# A minibinder against a Corynebacterium effector binding domain

The target is a bacterial transcription activator effector binding domain-containing protein from Corynebacterium vitaeruminis.

Target sequence: MNVSVASHPSFHVLGRSRKLAAEDFGVFSAVVREELARLLASAGHEVSEFRTVYFGAPGRSLEVAVTVVVDALLSDAKAIVDADPEHAPELTEFPAKRVWRAEWSGPREEIGDAWQRFGEAVLAAGGSLGQLAWEDEAQGPAAETRSVTMFWAEA

Starting binder sequence: MSSERYREVIYILLELLANDEIISREEFEELIKDLDPAEQEELLTLYALVQEQVRRRRRRRRR

In silico complex, binder last:
């Protein structure tokens, strides 16, 4: 797996986080993605991409956030939260970081192995792995194959 | 507004998943009866996904 180092800008996301058993990630993601797509569509924004954030090593992390990047629509995202602070998704900011980056495409069930290979490739290149990682996946027709860009923050 | 109730129902679905809870389809339909038909149809699909996952987990807990 080819890996590279990059500067990743800060970003704001609207989404939901949970500590989950790994077997629940798929259902959790499906529920939250549908919610975010509906809420942002009602505000006039068609979701084109989802960002899943892992608070720890992917595959071992029990805490995940399913999100949409809202930097270009921050005022609308704030309005969504303010209209229903008890039940709305959360608005969260992440600082700029140096990250390792890789692109991956393959069967949905193999994403965990892809993350493991990504981590191994970073270590083989002499890099270090932090406690924050994320993946970007384009919104589109349902497919058996996933295409994601993976990011892992330096330690 | 319907978006507020919709978000509350999403929250309930996520709590059902986290707490290994089952509710009947009839009880869930009562929670969503005042929402638009399109929202109801979507939420029933999500309800089915969540409840099937909870049932699978309950079956595996005996191992």
């Amino acid at each position: 797996m080819n890996v590279s180092v990059a500067s990743h800008p800060s970003f704001h996301v609207l989404g939901r986080s949970r500590k989950l058993a790994a077997e629940d990630f798929g259902v959790f993601s499906a529920v939250v993605r549908e919610e975010l797509a509906r809420l942002l569509a009602s505000a006039g924004h068609e979701v084109s991409e989802f960002r899943t954030v892992y608070f720890g090593a992917p595959g071992r992390s029990l805490e995940v956030a399913v999100t949409v990047v809202v930097d270009a629509l921050l005022s609308d995202a704030k309005a969504i939260v303010d209209a229903d602070p008890e039940h709305a998704p959360e608005l969260t900011e992440f600082p700029a970081k140096r990250v390792w980056r890789a692109e991956w495409s393959g069967p949905r069930e193999e994403i965990g192995d892809a993350w493991q290979r990504f981590g191994e490739a970073v270590l083989a290149a002499g890099g270090s792995l932090g406690q924050l990682a994320w993946e970007d996946e384009a919104q589109g027709p349902a497919a058996e194959t996933r295409s994601v860009t993976m990011f892992w923050a330096e330690a | 507004m319907s978006s507020e109730r919709y978000r509350e129902v999403i929250y309930i679905l996520l709590e059902l998943l986290a707490n290994d809870e089952i509710i009947s389809r009839e009880e869930f339909e009562e929670l969503i009866k005042d929402l638009d038909p399109a929202e109801q149809e979507e939420l029933l699909t999500l309800y089915a996904l969540v409840q099937e996952q909870v049932r699978r987990r309950r079956r595996r807990r005996r191992r």

All structures and effects on binding described here are computed, not measured.

## The binder's first helix

Once the variant with E8P, Y11N and L14T is adopted, the binder is predicted to bind far more loosely. In the starting design, binder E8 and Y11 rest against target H87, while L14 sits among target R18, F28, V31 and V32. The variant has no reliable pose. Proline may disrupt the helix, and the other substitutions remove nonpolar bulk, but their effects cannot be separated.

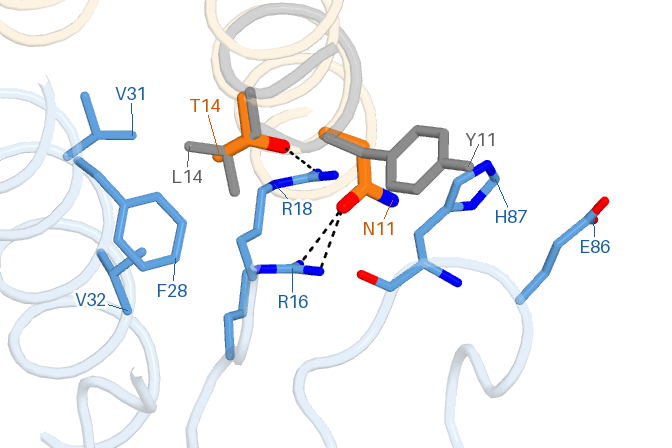
L14T and Y11N near target F28, V31 and H87, with old side chains gray, new ones orange and target residues blue. These views use one predicted model apiece and draw its polar contacts as dashes; only those that persist from model to model count as bonds in the text.

Relative to the starting design, R7L makes the predicted interaction stronger. Binder R7 lies against target L39, H87 and A88 and forms a salt bridge with D84. Leucine gives up that bridge and settles against target R38 and L39, while binder Y6 gains a hydrogen bond to target E34 and binder E39 a salt bridge with target R38. A compact, uncharged side chain seems to suit the nonpolar L39. R7L is carried forward.

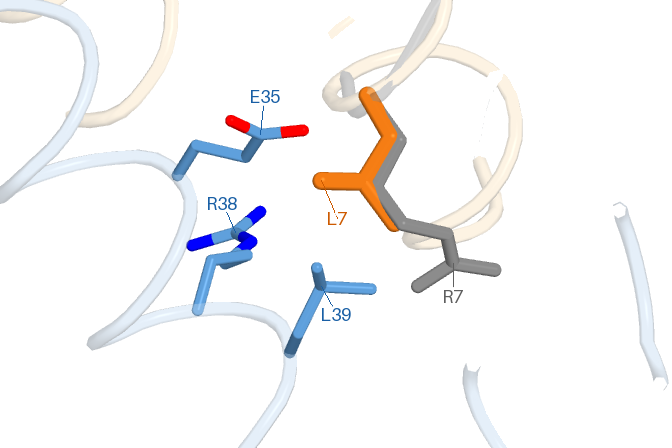
R7L beside target E35, R38 and L39, with the old binder laid onto the new pose.

Predicted binding under L7Q and A18D is improved. Glutamine keeps the contact with target L39 and trades R38 for A88. Binder A18 only grazes target R18, whereas aspartate forms a salt bridge with it. Charge pairing is a plausible benefit, though neither substitution is tested alone. Both enter the best design so far.

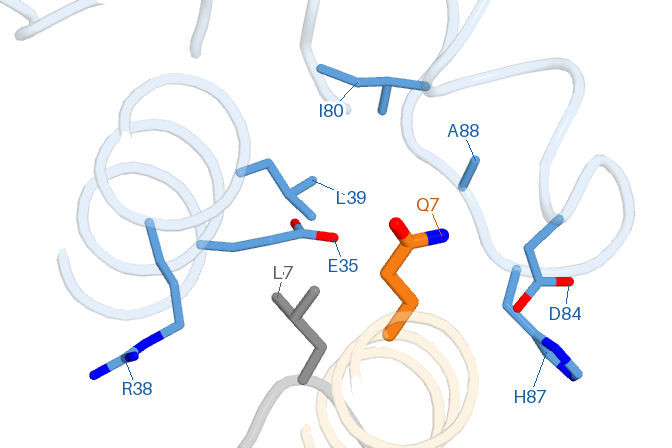
L7Q with target L39, A88 and their neighbours.

## The margins of the interface

The thing to know about E4A with L49K is that it leaves the predicted interaction essentially alone. Binder position 4 skims target D84, and position 49 skims target V27 and A30, both before and after. Such light contact probably explains why the changes in charge matter little. The variant is not kept.

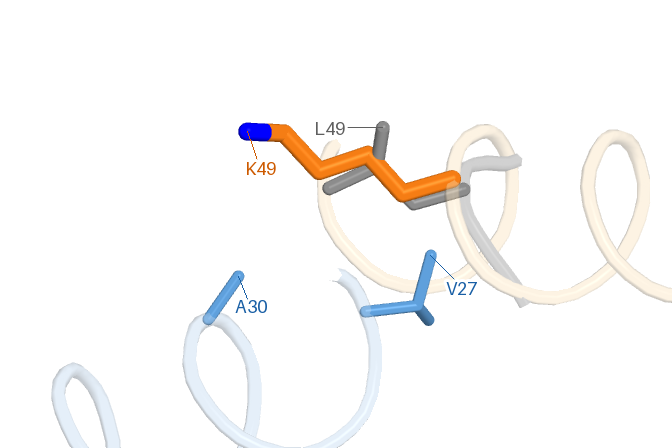
L49K beside target V27 and A30.

With D18A and R57Q in place, the binder is expected to bind about as before. Binder position 18 loses its salt bridge with target R18, and position 57 its bridge with target D24. Meanwhile, binder L14 gains contact with target V32, and binder L17 with target D24 and V27. These gains may compensate, but neither bridge appears indispensable. D18 and R57 stay.

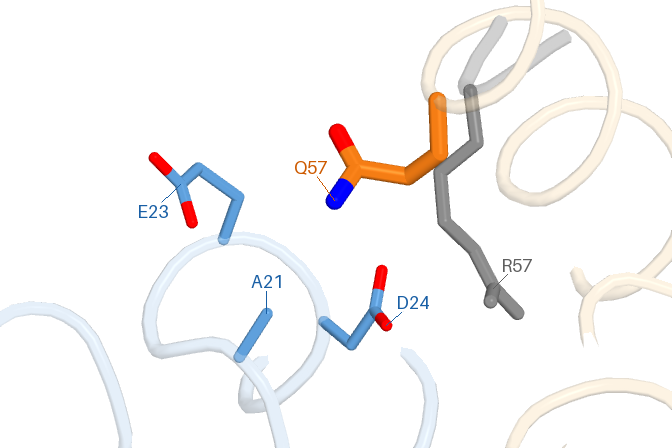
R57Q near target A21, E23 and D24.

## Along the target helix from V31 to R38

Relative to the best design so far, E8Q, I10P and L46V make the modelled interaction weaker. Binder position 8 lets go of target H87. Binder I10 touches target V31 and E35, but proline retains only E35, while the shorter V46 still reaches target V31 and E34. Lost nonpolar contact and a proline within the helix are both plausible costs. The variant is dropped.

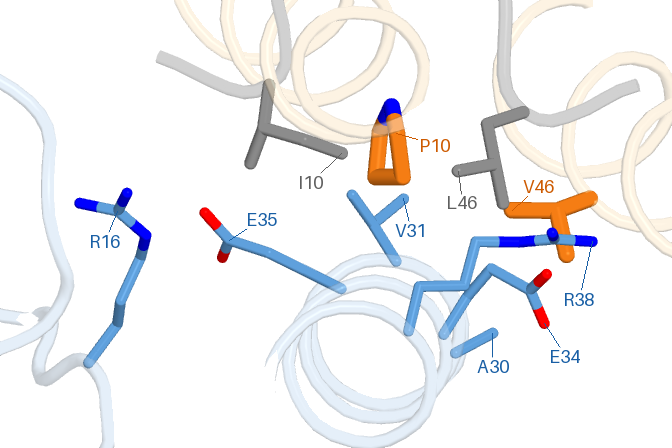
I10P and L46V facing target V31, E34 and E35.

Computed binding under E42Y is severely impaired. Binder E42 forms a salt bridge with target R38, despite lying close to the like-charged E34. Tyrosine hardly reaches either, and binder Y6 loses contact with target E35. This single substitution suggests that pairing with R38 is worth more than relieving the repulsion from E34. E42 is retained.

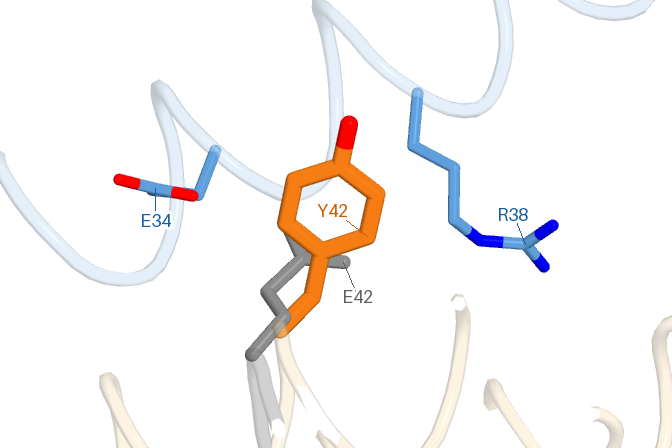
E42Y beside target E34 and R38.

The combination of E8T and I10K greatly weakens the predicted interaction. Binder E8 normally touches target H87, and I10 covers target V31 and E35, but the variant yields no trustworthy pose. Lysine could in principle pair with E35, yet its charge is probably a poor replacement for isoleucine against V31. Neither substitution is kept.

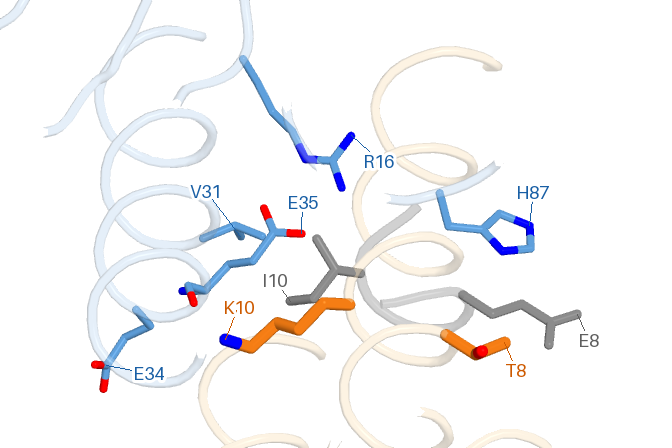
I10K and E8T with target V31, E35 and H87.

Once I10R, Y11T and L14V are introduced, the binder is predicted to hold the target far more loosely. The original side chains form a strip across target R16, F28, V31, E35 and H87. The variant adds charge to this strip and shortens its other side chains, which may spoil the fit, although no dependable pose is available to show it. It is set aside.

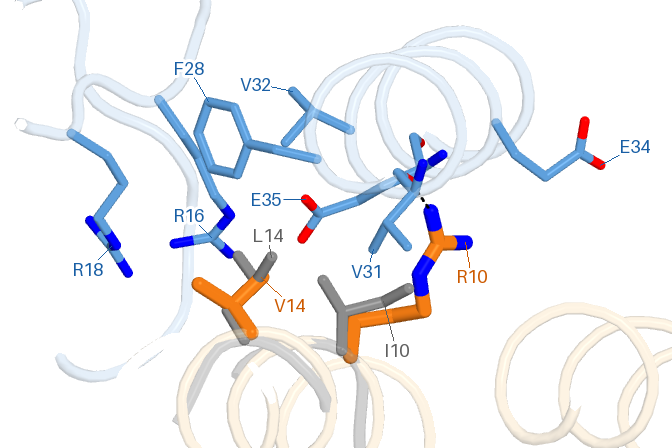
I10R and L14V near target R16, F28, V31 and E35.

Relative to the best design so far, L14Y with D18E makes the predicted interaction weaker. Tyrosine keeps leucine's contacts with target R16, F28 and V31, reaches V32, and hydrogen bonds to R16 and E35. Binder E18 preserves the salt bridge with target R18. Elsewhere, binder Y6 loses target E35 and binder E8 loses target H87, but the generally richer contacts do not explain the decline. The variant is dropped.

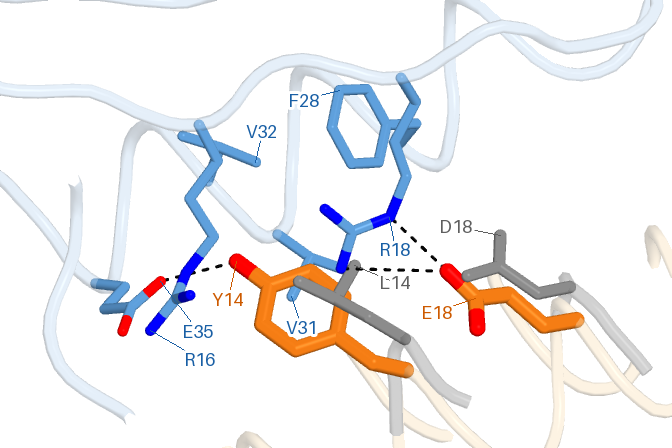
L14Y and D18E with target R16, R18, F28, V31 and E35.

## Binder position 7 and the third helix

Predicted binding under Q7G and V50M is sharply impaired. Glycine has no side chain to maintain the contacts of binder Q7 with target L39 and A88, and it tends to loosen helices. Methionine extends position 50 from target V27 to V31, while binder L17 loses target F28. Either the gap or the added bulk could be responsible. Neither is carried forward.

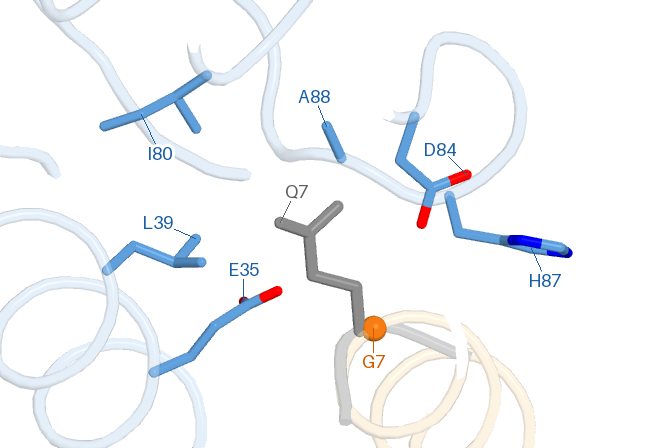
Q7G near target L39, H87 and A88.

Together, Q7R, D18A and E42F greatly weaken the modelled interaction, leaving no reliable pose. They remove the side chains that bridge to target R18 and R38 and return arginine to the spot beside target L39. Since D18A was tolerated in an earlier variant, the other substitutions are likelier causes, in keeping with the results for R7L and E42Y. The variant is discarded.

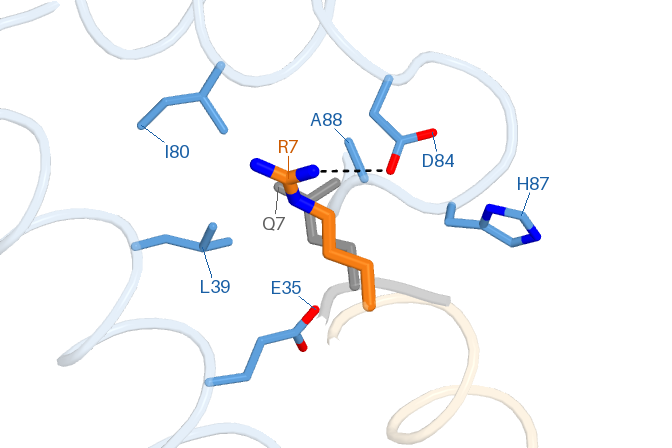
Q7R with target L39, D84, H87 and A88.

Once L46Y is adopted, the binder is expected to bind much more loosely. Binder L46 rests against target V31 and E34. Tyrosine keeps both and adds A30, but binder Y6 loses target E35 and binder E42 loses its close fit against target E34. The ring may be too bulky to let its neighbours seat properly. L46 stays.

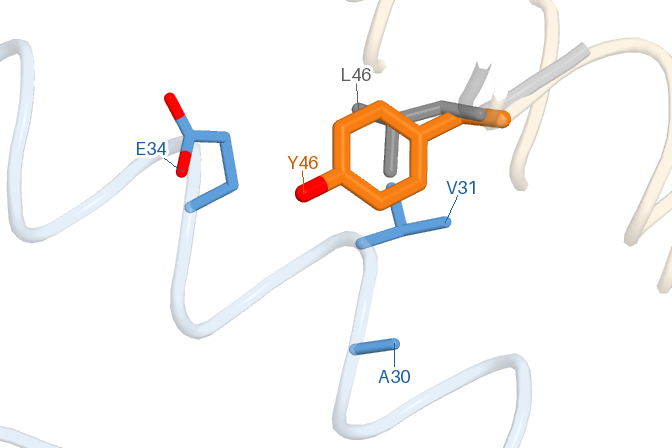
L46Y against target A30, V31 and E34.

Relative to the best design so far, Y11H, E39G and L46T make the computed interaction far weaker. Binder H11 still meets target H87, but glycine gives up most of binder E39's contact with target R38. Threonine stays against target V31 and hydrogen bonds to E34. That bond may not repay a smaller nonpolar surface and a more flexible helix. The variant is not kept.

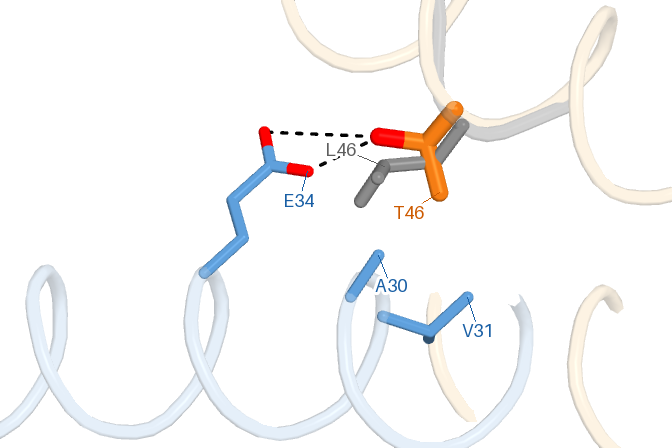
L46T against target A30, V31 and E34.

## Around target F28 and D24

Predicted binding under L14E, E39K and V50L is heavily impaired, and the pose is too uncertain to interpret. Glutamate puts a charge where binder L14 meets target F28 and V31, and lysine puts a positive charge where binder E39 meets target R38. Either could be costly, while the effect of enlarging V50 beside target V27 is unknown. All three are dropped.

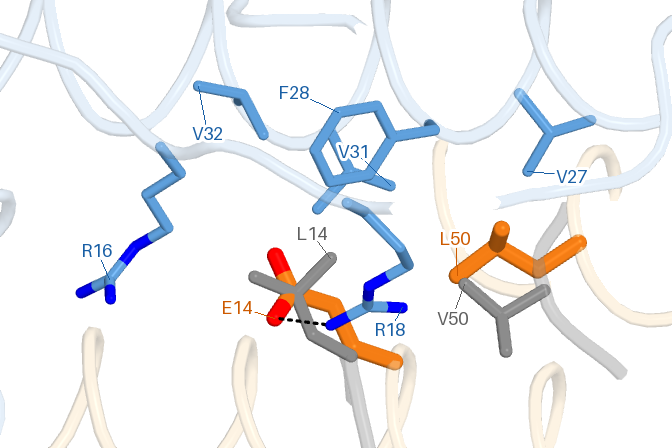
L14E and V50L near target V27, F28 and V31.

The thing to know about L17F is that it leaves the predicted strength of the interaction about the same. Binder L17 touches target F28, and phenylalanine spreads further onto D24 and V27. Binder R60 also gains a salt bridge with target D24. The ring evidently has room, but the added contacts bring no clear benefit. The best design so far keeps L17.

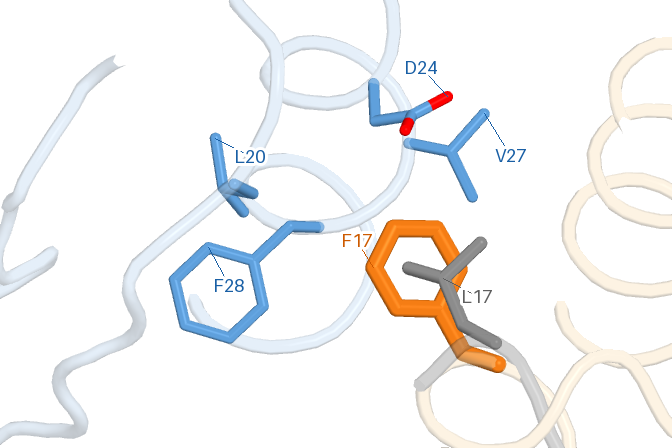
L17F with target L20, D24, V27 and F28.

With L14K, E42K and Q53R, the binder is predicted to bind far more loosely. Binder K14 pairs with target E35, but loses F28 and sits near the like-charged R16. Binder K42 bridges to target E34 instead of R38. At position 53, arginine replaces hydrogen bonds to target D24 and the E23 backbone with a salt bridge to D24. The new charge pairs apparently cannot offset what is lost, and the variant is set aside.

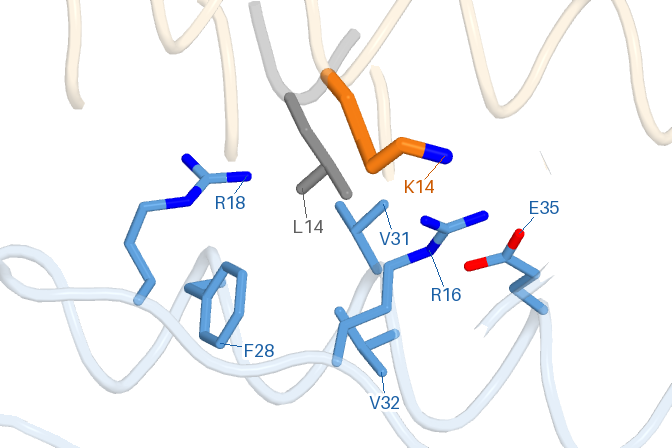
L14K among target R16, F28, V31 and E35.

Relative to the best design so far, Q7L, L17F and Q53R make the predicted interaction stronger. Binder L7 keeps target L39 but releases A88, and F17 extends from target F28 to L20, D24 and V27. Binder R53 lies along target E23, D24 and V27, trading glutamine's hydrogen bonds for a salt bridge with D24. Arginine plausibly suits this acidic patch. L17F alone changed little, so the gain may come from the other substitutions or from the combination. All three are carried forward.

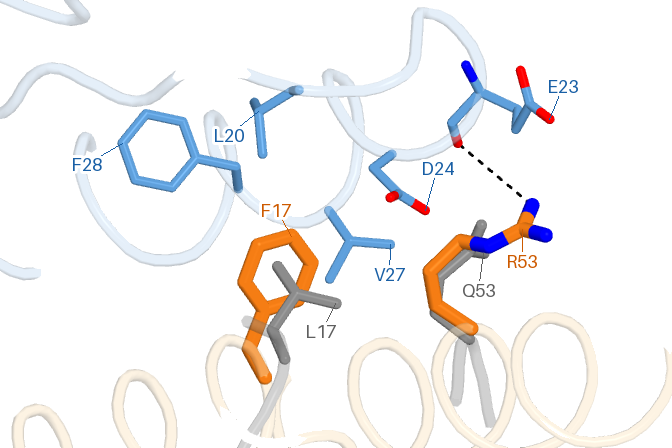
Q53R and L17F with target L20, E23, D24, V27 and F28.

## Between target E35 and H87

Modelled binding under I10L and Y11R is roughly preserved. Leucine keeps target E35 but exchanges V31 for E34. Arginine maintains tyrosine's contact with target H87 and forms salt bridges with E35 and D84, though it approaches the positive R16. Binder L46 also loses target V31. Gains and losses may cancel, and the variant is not kept.

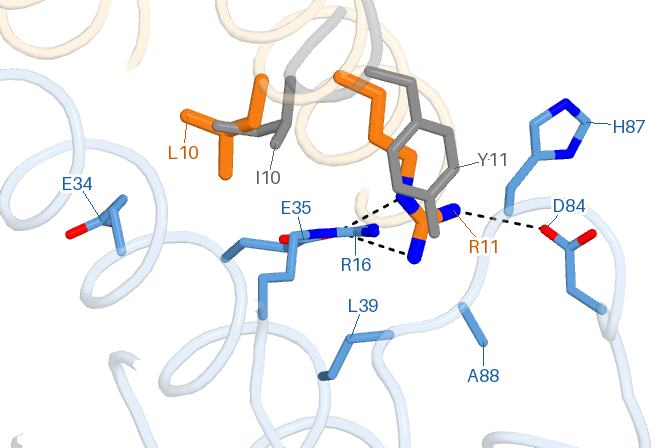
Y11R and I10L with target R16, E34, E35, D84 and H87.

## What the target favors

The best design overall carries R7L, L17F, A18D and Q53R. It is predicted to bind far better than the starting design, with a confidently modelled interface.

Final binder sequence: MSSERYLEVIYILLELFDNDEIISREEFEELIKDLDPAEQEELLTLYALVQERVRRRRRRRRR

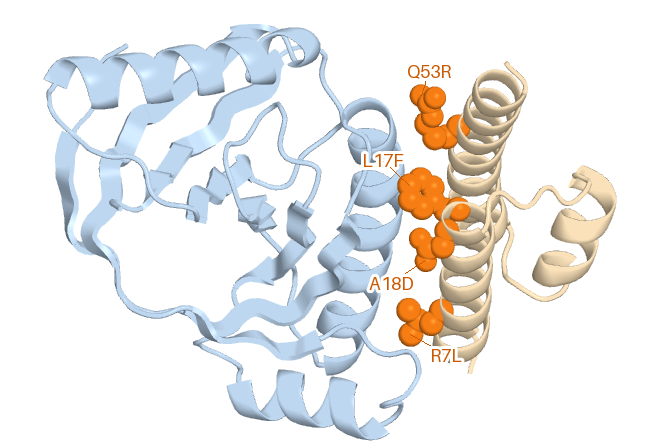
The final complex, with the target pale blue, the binder pale orange and side chains that differ from the start as orange spheres.

The predictions favor a nonpolar centre, with binder I10, L14 and L46 gathered around target V31 and L14 also covering F28. Medium-sized aliphatic side chains appear to suit these positions. Every variant replacing L14 or L46 fares worse, although only L46Y is tested alone. Position 17 accepts leucine or phenylalanine against target F28, and position 7 favors an uncharged leucine or glutamine beside target L39.

Around this centre, the models favor complementary charge. Binder E42 facing target R38 has the clearest support, with binder E39 alongside it. Binder R53, R57 and R60 meet the acidic target E23 and D24, and binder D18 meets target R18, though the bridges from D18 and R57 seem dispensable. Binder Y6 hydrogen bonds to target E34 and binder Y11 rests against target H87, while positions 4 and 49 appear tolerant.

The predictions argue against proline or glycine in the contacting helices, charge at positions 10 and 14, tyrosine at position 46, and loss of the acidic side chain at position 42. They also give little reason to add a hydrogen bond or salt bridge at the expense of the nonpolar fit.